# Designing an antibody against FabZ

How does an antibody hold a site where greasy side chains, exposed backbone and charges of both signs lie side by side? It has to cover the nonpolar groups while finding partners for the polar ones it takes out of water. That is the problem posed by FabZ, the 3-hydroxyacyl-[acyl-carrier-protein] dehydratase of Caldanaerobacter subterraneus subsp. tengcongensis. All structures here are predicted, and the binding outcomes are computed from them, not measured.

Target: MENKDIRKILPHRYPFLLVDRIIELEEGKRAVGIKNVTSNEPFFQGHFPDNPIMPGVLIVEALAQVAGIAVMNVEEFKGKLGLFAGIDKCRFKKVVRPGDQLILEVSIDSIRMGLVKAKGVAKVGEEIAATAELMFVMAEE

Starting antibody Fv: VH: QVQLVQSGAEVKKPGASVKVSCKAFGYTSIDYYIHWVRQAPGQGLEWVGWIYPKSGETNYAQKFQGRVTMTRDTSISTAYMELSRLRSDDTAVYYCARNDNSDITSAIWGQGTMVTVSS VL: DIQMTQSPSSVSASVGDRVTIACRASESIMSVYNWYQQRPGKAPQLLIYAATYLKSGVPSRFSGSGSGTDFTLTINSLQPEDFATYYCQQRNDLSVTFGGGTKLEIK

Numbering is sequential along each chain. Antibody residues are marked VH or VL, and unmarked residues belong to the target. Each mutant is made from the incumbent, the best design so far, and compared with it.

## Mutant 1

VH D31 in CDR-H1 lies against E76, a like charge, while VH N99 in CDR-H3 has no steady target contact. Would VH D31N with VH N99Q disrupt binding?

Result: No, predicted binding is enhanced, and this mutant becomes the incumbent. VH N31 hydrogen-bonds to E76, and VH Q99 reaches M113. Relief of charge repulsion and added packing may both contribute.

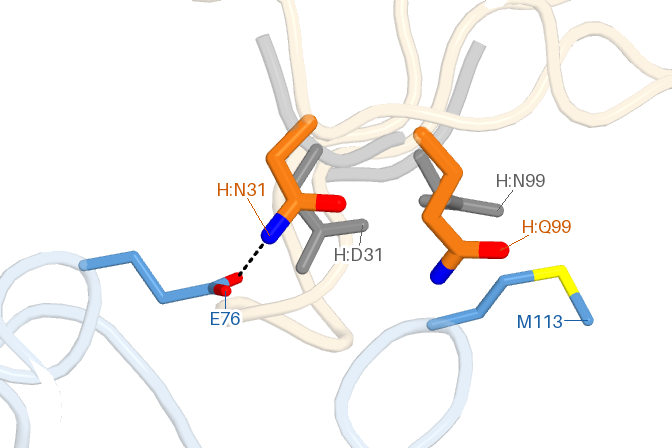
VH D31N and VH N99Q beside E76 and M113, with old side chains gray, new ones orange and target residues blue. These views use one predicted model apiece and draw its polar contacts as dashes; the text goes by what most predictions agree on, which may be fewer bonds.

## Mutant 2

VH Y33 in CDR-H1 hydrogen-bonds to R112 and touches M113. VL M30 in CDR-L1 rests against D88, E133 and M135. What do VH Y33Q and VL M30Y do to binding?

Result: They greatly weaken predicted binding, and the incumbent stays. The antibody cannot be placed reliably, so its contacts offer no explanation.

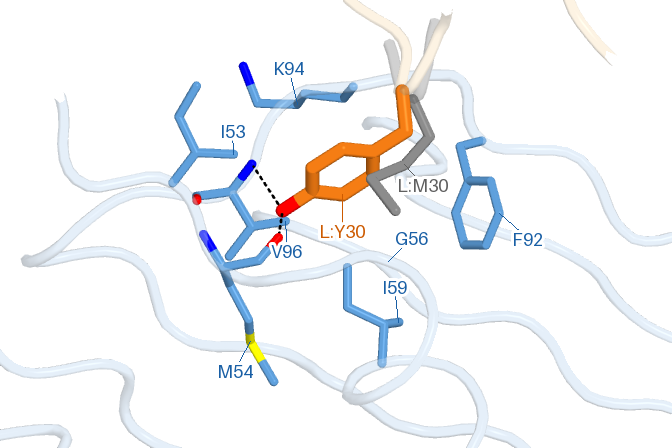
VL M30Y near I53, M54 and F92, with the old binder laid onto the new pose.

## Mutant 3

In CDR-H3, VH Q99 touches M113, and VH N101 hydrogen-bonds to E76 and the backbone of M113 and G114. Does the antibody bind better with VH Q99I and VH N101R?

Result: No, predicted binding is about the same, and neither change is kept. VH I99 still meets M113, while VH R101 forms a salt bridge with E76 and lies against I111. Losses elsewhere, including the hydrogen bond from VH Y33 to R112, may offset these gains.

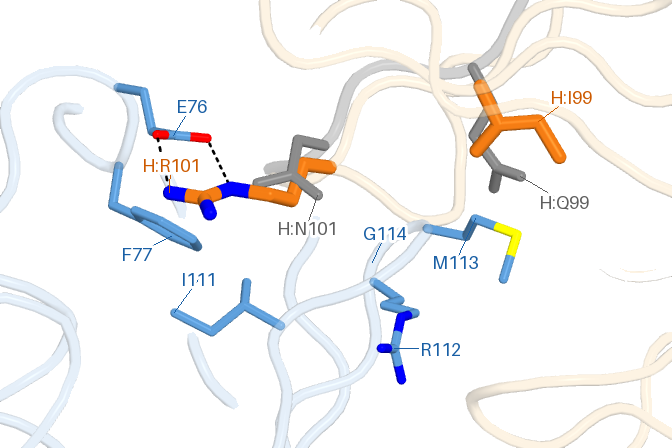
VH N101R and VH Q99I with E76, I111 and M113.

## Mutant 4

Framework residue VL Y49 covers V137 and A139. VL D93 in CDR-L3 hydrogen-bonds to S110 and pairs with K117. If VL Y49L and VL D93W were the only differences from the incumbent, would binding remain the same?

Result: No, it is predicted to decrease, so both are dropped. VL W93 spreads over R112, L115, V116, K117 and M135 but cannot form a salt bridge, and VL L49 misses A139. The broader packing apparently fails to repay these losses.

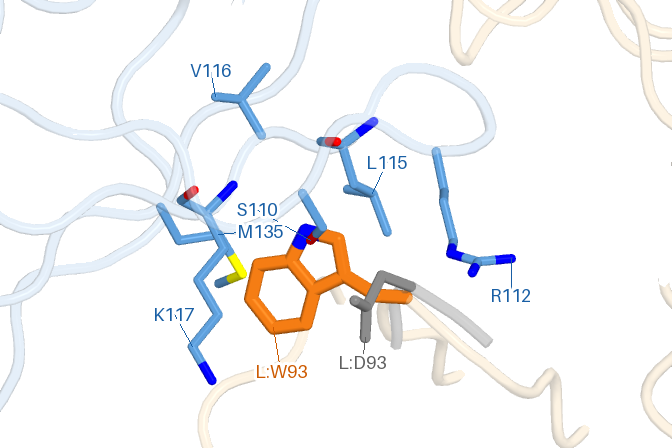
VL D93W among S110, L115, K117 and M135.

## Mutant 5

VH I104 in CDR-H3 and VL A50 in CDR-L2 both touch V137. In CDR-L3, VL R91 hydrogen-bonds to the backbone of R112 and M113, and VL D93 pairs with K117. Do VH I104W, VL A50W, VL R91I and VL D93L make the association less stable?

Result: Yes, the modelled association is far less stable, and the incumbent stands. No dependable pose emerges. Added bulk and lost polar partners are plausible causes, but cannot be separated.

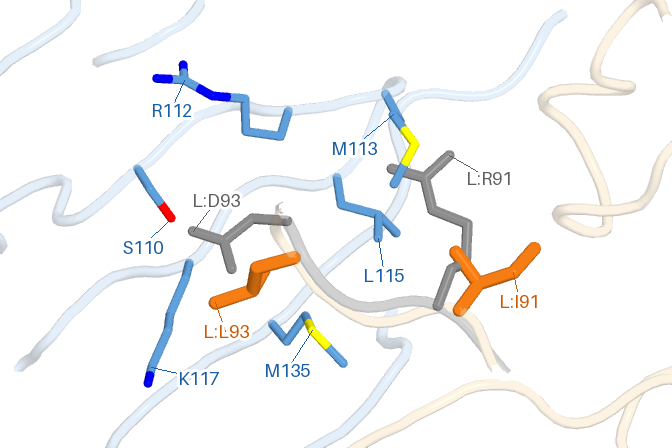
VL D93L and VL R91I with S110, R112, M113 and K117.

## Mutant 6

VH D103 in CDR-H3 forms a salt bridge with K80 and hydrogen-bonds to the E140 backbone. VL Y49 covers V137 and A139. Would VH D103W with VL Y49I disrupt binding?

Result: Yes, predicted binding is severely disrupted, and both are discarded. Tryptophan cannot replace the charge pairing with K80, although the pose is too uncertain to establish a cause.

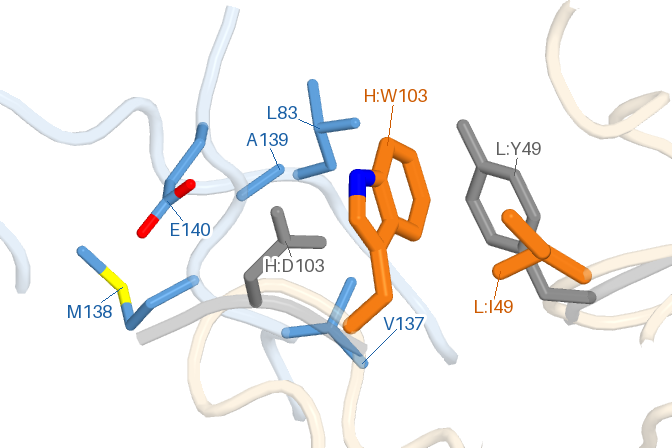
VH D103W and VL Y49I near L83, V137 and E140, with the old binder laid onto the new pose.

## Mutant 7

VH Q99 touches M113, VH D100 grazes M113 and G114, and VH N101 hydrogen-bonds to E76. VL Y53 in CDR-L2 contacts L83 and the F84 backbone. What do VH Q99I, VH D100E, VH N101R and VL Y53N do to binding?

Result: They sharply weaken predicted binding, leaving the incumbent in place. Two of these changes were tolerated in mutant 3, but without a trustworthy pose, the cost of this combination remains unexplained.

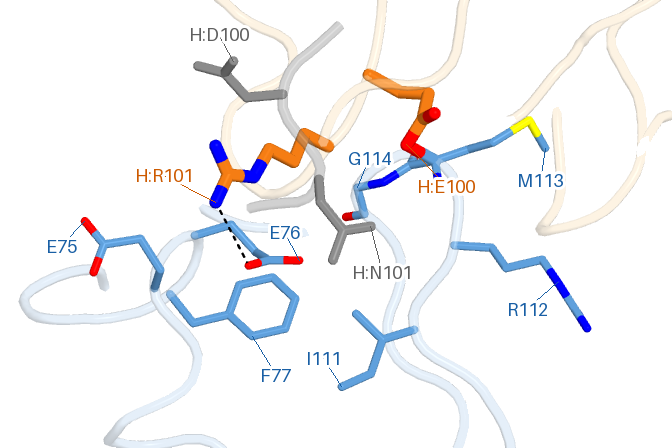
VH N101R and VH D100E with E76, I111, M113 and G114.

## Mutant 8

VH Q99 rests on M113, while its CDR-H3 neighbour VH D100 only brushes M113 and G114. Does the antibody bind better with VH Q99V and VH D100E?

Result: No, computed binding is about the same, so the incumbent stays. VH V99 keeps the M113 contact, and VH E100 hardly reaches the target, which may explain the tolerance.

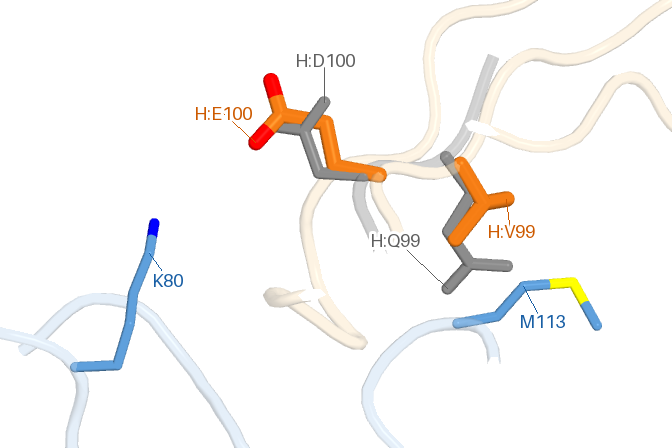
VH D100E and VH Q99V with K80 and M113.

## Mutant 9

VH S102 in CDR-H3 sits against E76, F77 and K80 and hydrogen-bonds to the E76 backbone. VH Q99 touches M113. With only VH Q99I and VH S102W changed, would binding remain the same?

Result: No, it is predicted to fall steeply, and neither is kept. VH W102 meets E76, F77 and I111 but lacks the hydrogen bond, and VH N31 loses its hold on E76. Since VH Q99I was tolerated in mutant 3, the bulky tryptophan is the likelier cause.

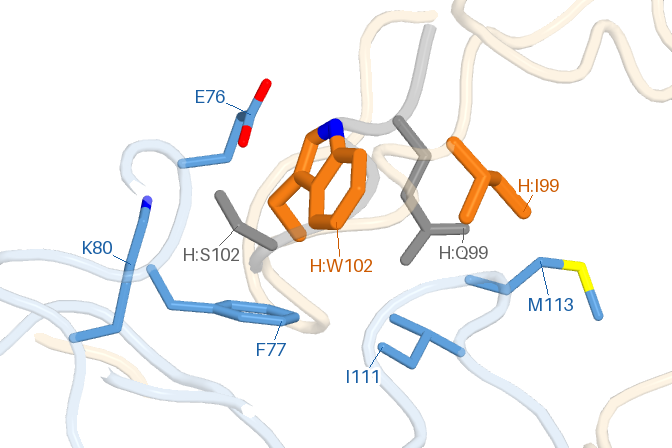
VH S102W and VH Q99I with E76, F77, K80 and M113.

## Mutant 10

VH N101 hydrogen-bonds to E76 and the M113–G114 backbone, and VL R91 to the R112–M113 backbone. Do VH N101R and VL R91M make the association less stable?

Result: No, the modelled association is slightly more stable, giving a new incumbent. VH R101 forms a salt bridge with E76, VL M91 nestles against M113 and L115, and VL D93 gains a salt bridge with R112. Charge pairing and nonpolar packing together seem to outweigh the lost hydrogen bonds.

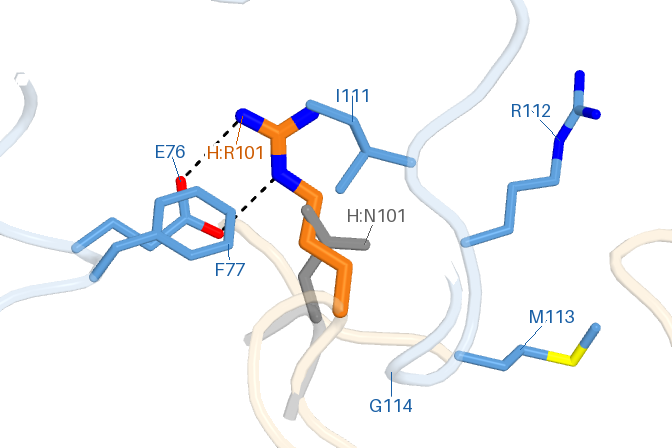
VH N101R with E76, I111 and G114.

## Mutant 11

VH D100 skims M113 and G114, while VH R101 pairs with E76 and touches I111. Would VH D100L with VH R101S disrupt binding?

Result: Yes, predicted binding is disrupted, and the incumbent holds. VH L100 stays peripheral, and VH S101 retains only the backbone hydrogen bond with G114. Serine is probably too short to partner E76 as asparagine and arginine do.

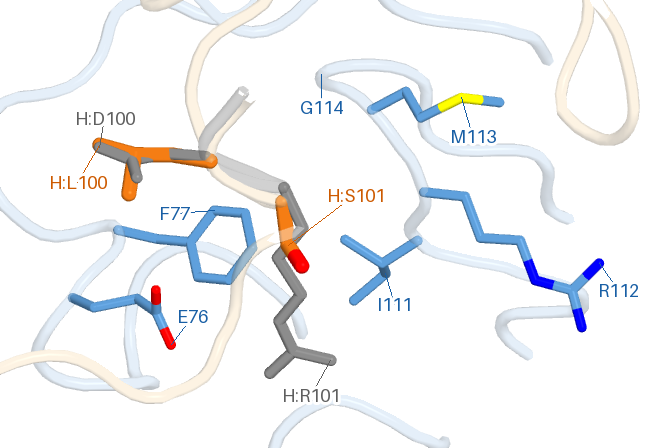
VH R101S and VH D100L with E76, I111 and G114.

## Mutant 12

VH P53 in CDR-H2 has no lasting target contact, and VH D100 only grazes M113 and G114. What do VH P53F and VH D100L do to binding?

Result: Nothing notable; predicted binding holds steady, and the incumbent stays. Neither new side chain engages the target appreciably, which probably explains this. The hydrogen bond from VH N31 to E76 and the contact of VL V32 with L115 disappear without evident cost.

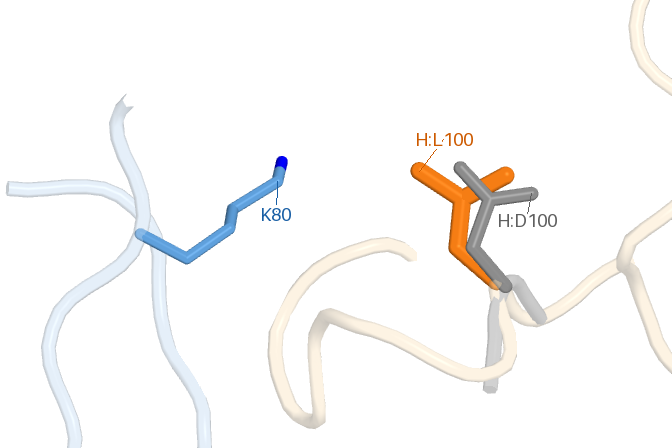
VH D100L with K80.

## Mutant 13

VH Y33 lies against R112 and M113, and VL M91 against M113 and L115. Does the antibody bind better with VH Y33W and VL M91F?

Result: No, it is expected to bind about the same, and neither is adopted. VH W33 keeps both contacts, while VL F91 keeps only M113. The space around M113 seems to accept these rings without rewarding them.

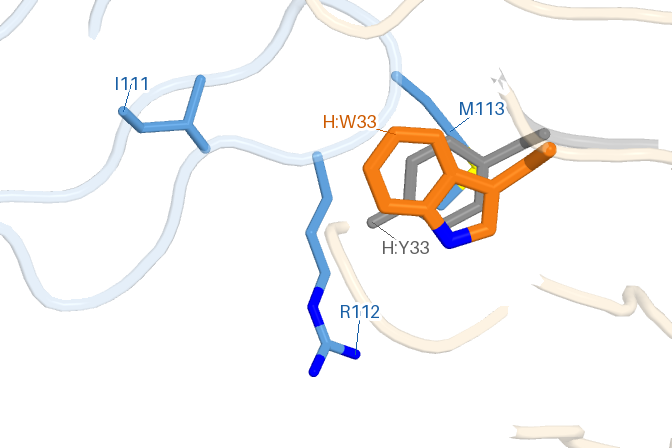
VH Y33W with I111, R112 and M113.

## Mutant 14

VH I104 touches G114 and V137 and shares a backbone hydrogen bond with M138. VL V32 in CDR-L1 touches L115. If VH I104W and VL V32F were the only differences, would binding remain the same?

Result: No, a large decrease is predicted, so both are dropped. VH W104 adds L115 to the old contacts, and VL F32 adds A85 and M135. However, VH N31 loses its hydrogen bond to E76 and VH W50 leaves R112, suggesting that the larger rings alter how the antibody sits.

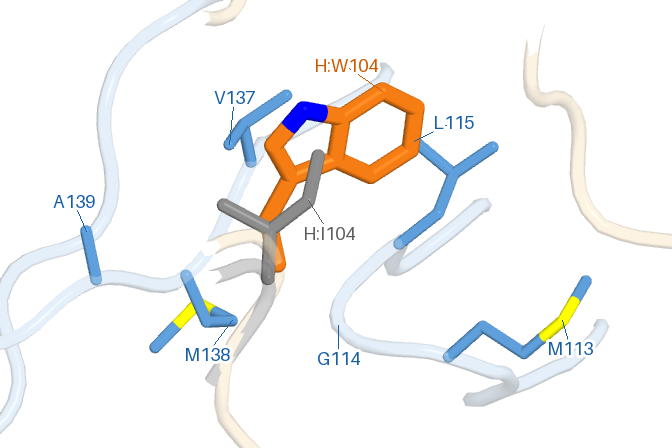
VH I104W with G114, L115, V137 and M138.

## Mutant 15

VH R101 forms a salt bridge with E76, as VL D93 does with R112 and K117. Do VH R101W and VL D93W make the association less stable?

Result: Yes, the computed association is less stable, and the incumbent remains. VH W101 covers V74, E76, F77 and I111, and VL W93 spreads much as in mutant 4. The lost salt bridges are probably worth more than this extra packing.

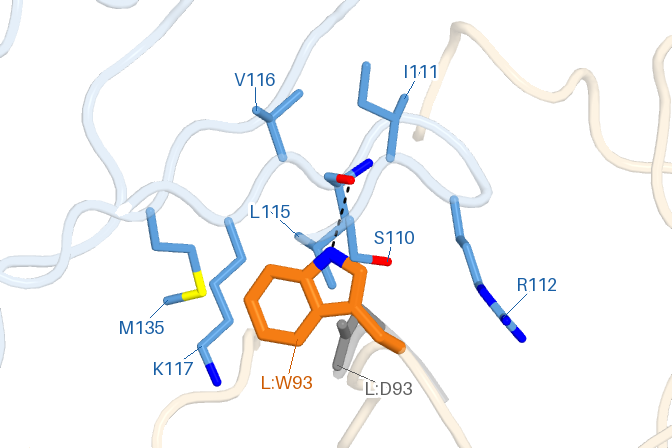
VL D93W with S110, R112, L115 and K117.

## Mutant 16

VH N31 hydrogen-bonds to E76, and VL V32 rests on L115. Would VH N31W with VL V32S disrupt binding?

Result: Yes, predicted binding suffers greatly, and both are discarded. VH W31 touches E76 without a hydrogen bond, and VL S32 merely brushes M135. Mutant 12 tolerated similar losses, so wider disturbance may matter more: in CDR-H2, VH W50 and VH E57 lose their packing and salt bridge with R112.

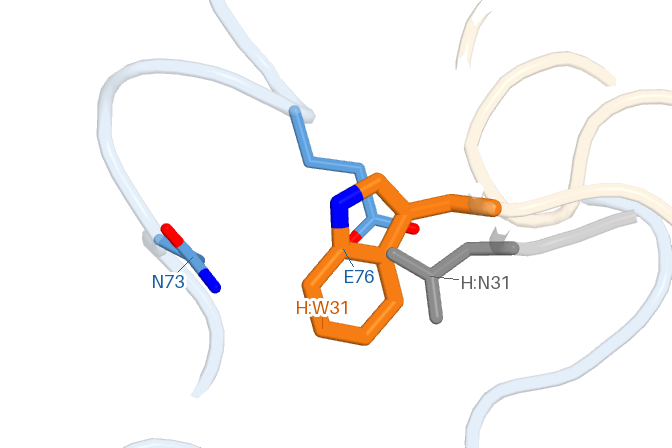
VH N31W with N73 and E76.

## Mutant 17

VH Q99 touches M113 and hydrogen-bonds to its backbone. VL L94 in CDR-L3 skims R112 and M113. What do VH Q99Y and VL L94A do to binding?

Result: They weaken predicted binding, and the incumbent stays. VH Y99 meets M113 without the hydrogen bond, VH W50 loses M113, and VL A94 only grazes R112. Isoleucine and valine were tolerated at VH 99 without that bond, so tyrosine's bulk or the trimmed leucine is a likelier cause.

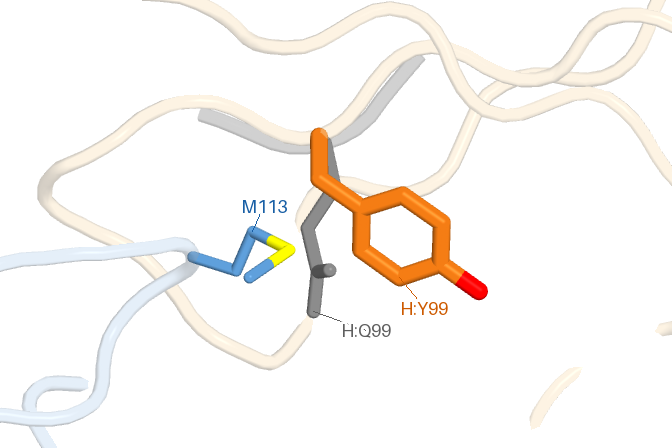
VH Q99Y with M113.

## Mutant 18

VH T28 and VH I34 in CDR-H1 make no steady target contact. VH D100 brushes M113 and G114, and VL Y53 lies on L83. Does the antibody bind better with VH T28I, VH I34T, VH D100L and VL Y53N?

Result: Yes, predicted binding is slightly better, and all four are kept. VH I28 and VH T34 remain off the interface, while VH L100 and VL N53 scarcely reach the target. The contacts do not explain the gain.

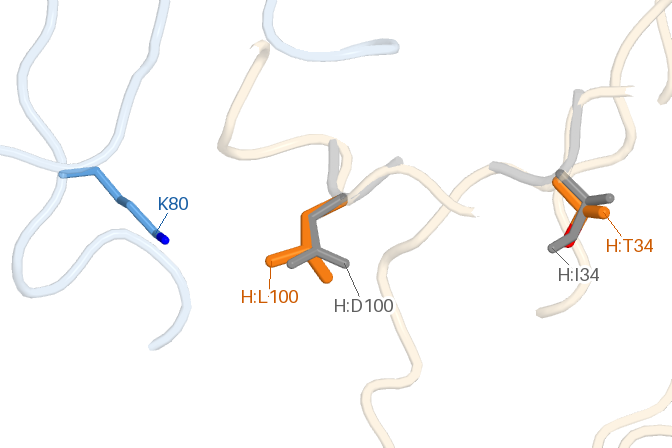
VH D100L and VH I34T with K80.

## The final design

Mutant 18 is the best overall and is predicted to bind far better than the start. It carries VH T28I, D31N, I34T, N99Q, D100L and N101R, together with VL Y53N and R91M.

Final sequence: VH: QVQLVQSGAEVKKPGASVKVSCKAFGYISINYYTHWVRQAPGQGLEWVGWIYPKSGETNYAQKFQGRVTMTRDTSISTAYMELSRLRSDDTAVYYCARQLRSDITSAIWGQGTMVTVSS VL: DIQMTQSPSSVSASVGDRVTIACRASESIMSVYNWYQQRPGKAPQLLIYAATNLKSGVPSRFSGSGSGTDFTLTINSLQPEDFATYYCQQMNDLSVTFGGGTKLEIK

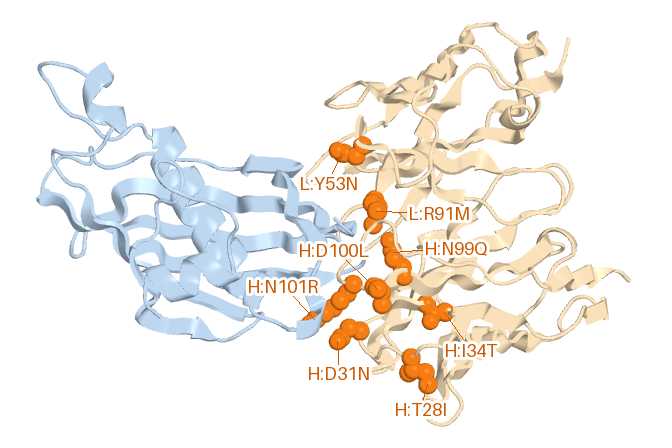
The whole final complex, with the target pale blue, the binder pale orange and side chains that differ from the start as orange spheres.

## What this target wants

The predictions favor a snug enclosure for the loop residue M113, built from VH Y33, VH H35, VH W50, VH Q99 and VL M91. Tyrosine or tryptophan serves at VH 33, glutamine or a branched aliphatic residue at VH 99, and methionine or phenylalanine at VL 91. On the neighbouring strands, compact nonpolar VL V32 and VH I104 cover L115 and V137, helped by the ring of VL Y49. CDR-H3 adds backbone hydrogen bonds to G114 and M138.

Around this core, the predictions favor complementary charges. E76 is best matched by a neutral amide at VH 31 and a polar side chain long enough to reach it, such as arginine, at VH 101. The basic residues are met by acids: VH D103 for K80, VH E57 for R112, and VL D93 for R112 and K117.

The predictions discourage trading these polar partners for bulk, or enlarging side chains that already fit. Every mutant with tryptophan at VH 31, VH 101 through 104, VL 50 or VL 93 fares worse, even when it touches more of the target. Because the changes always come in groups, these preferences are inferences rather than isolated effects.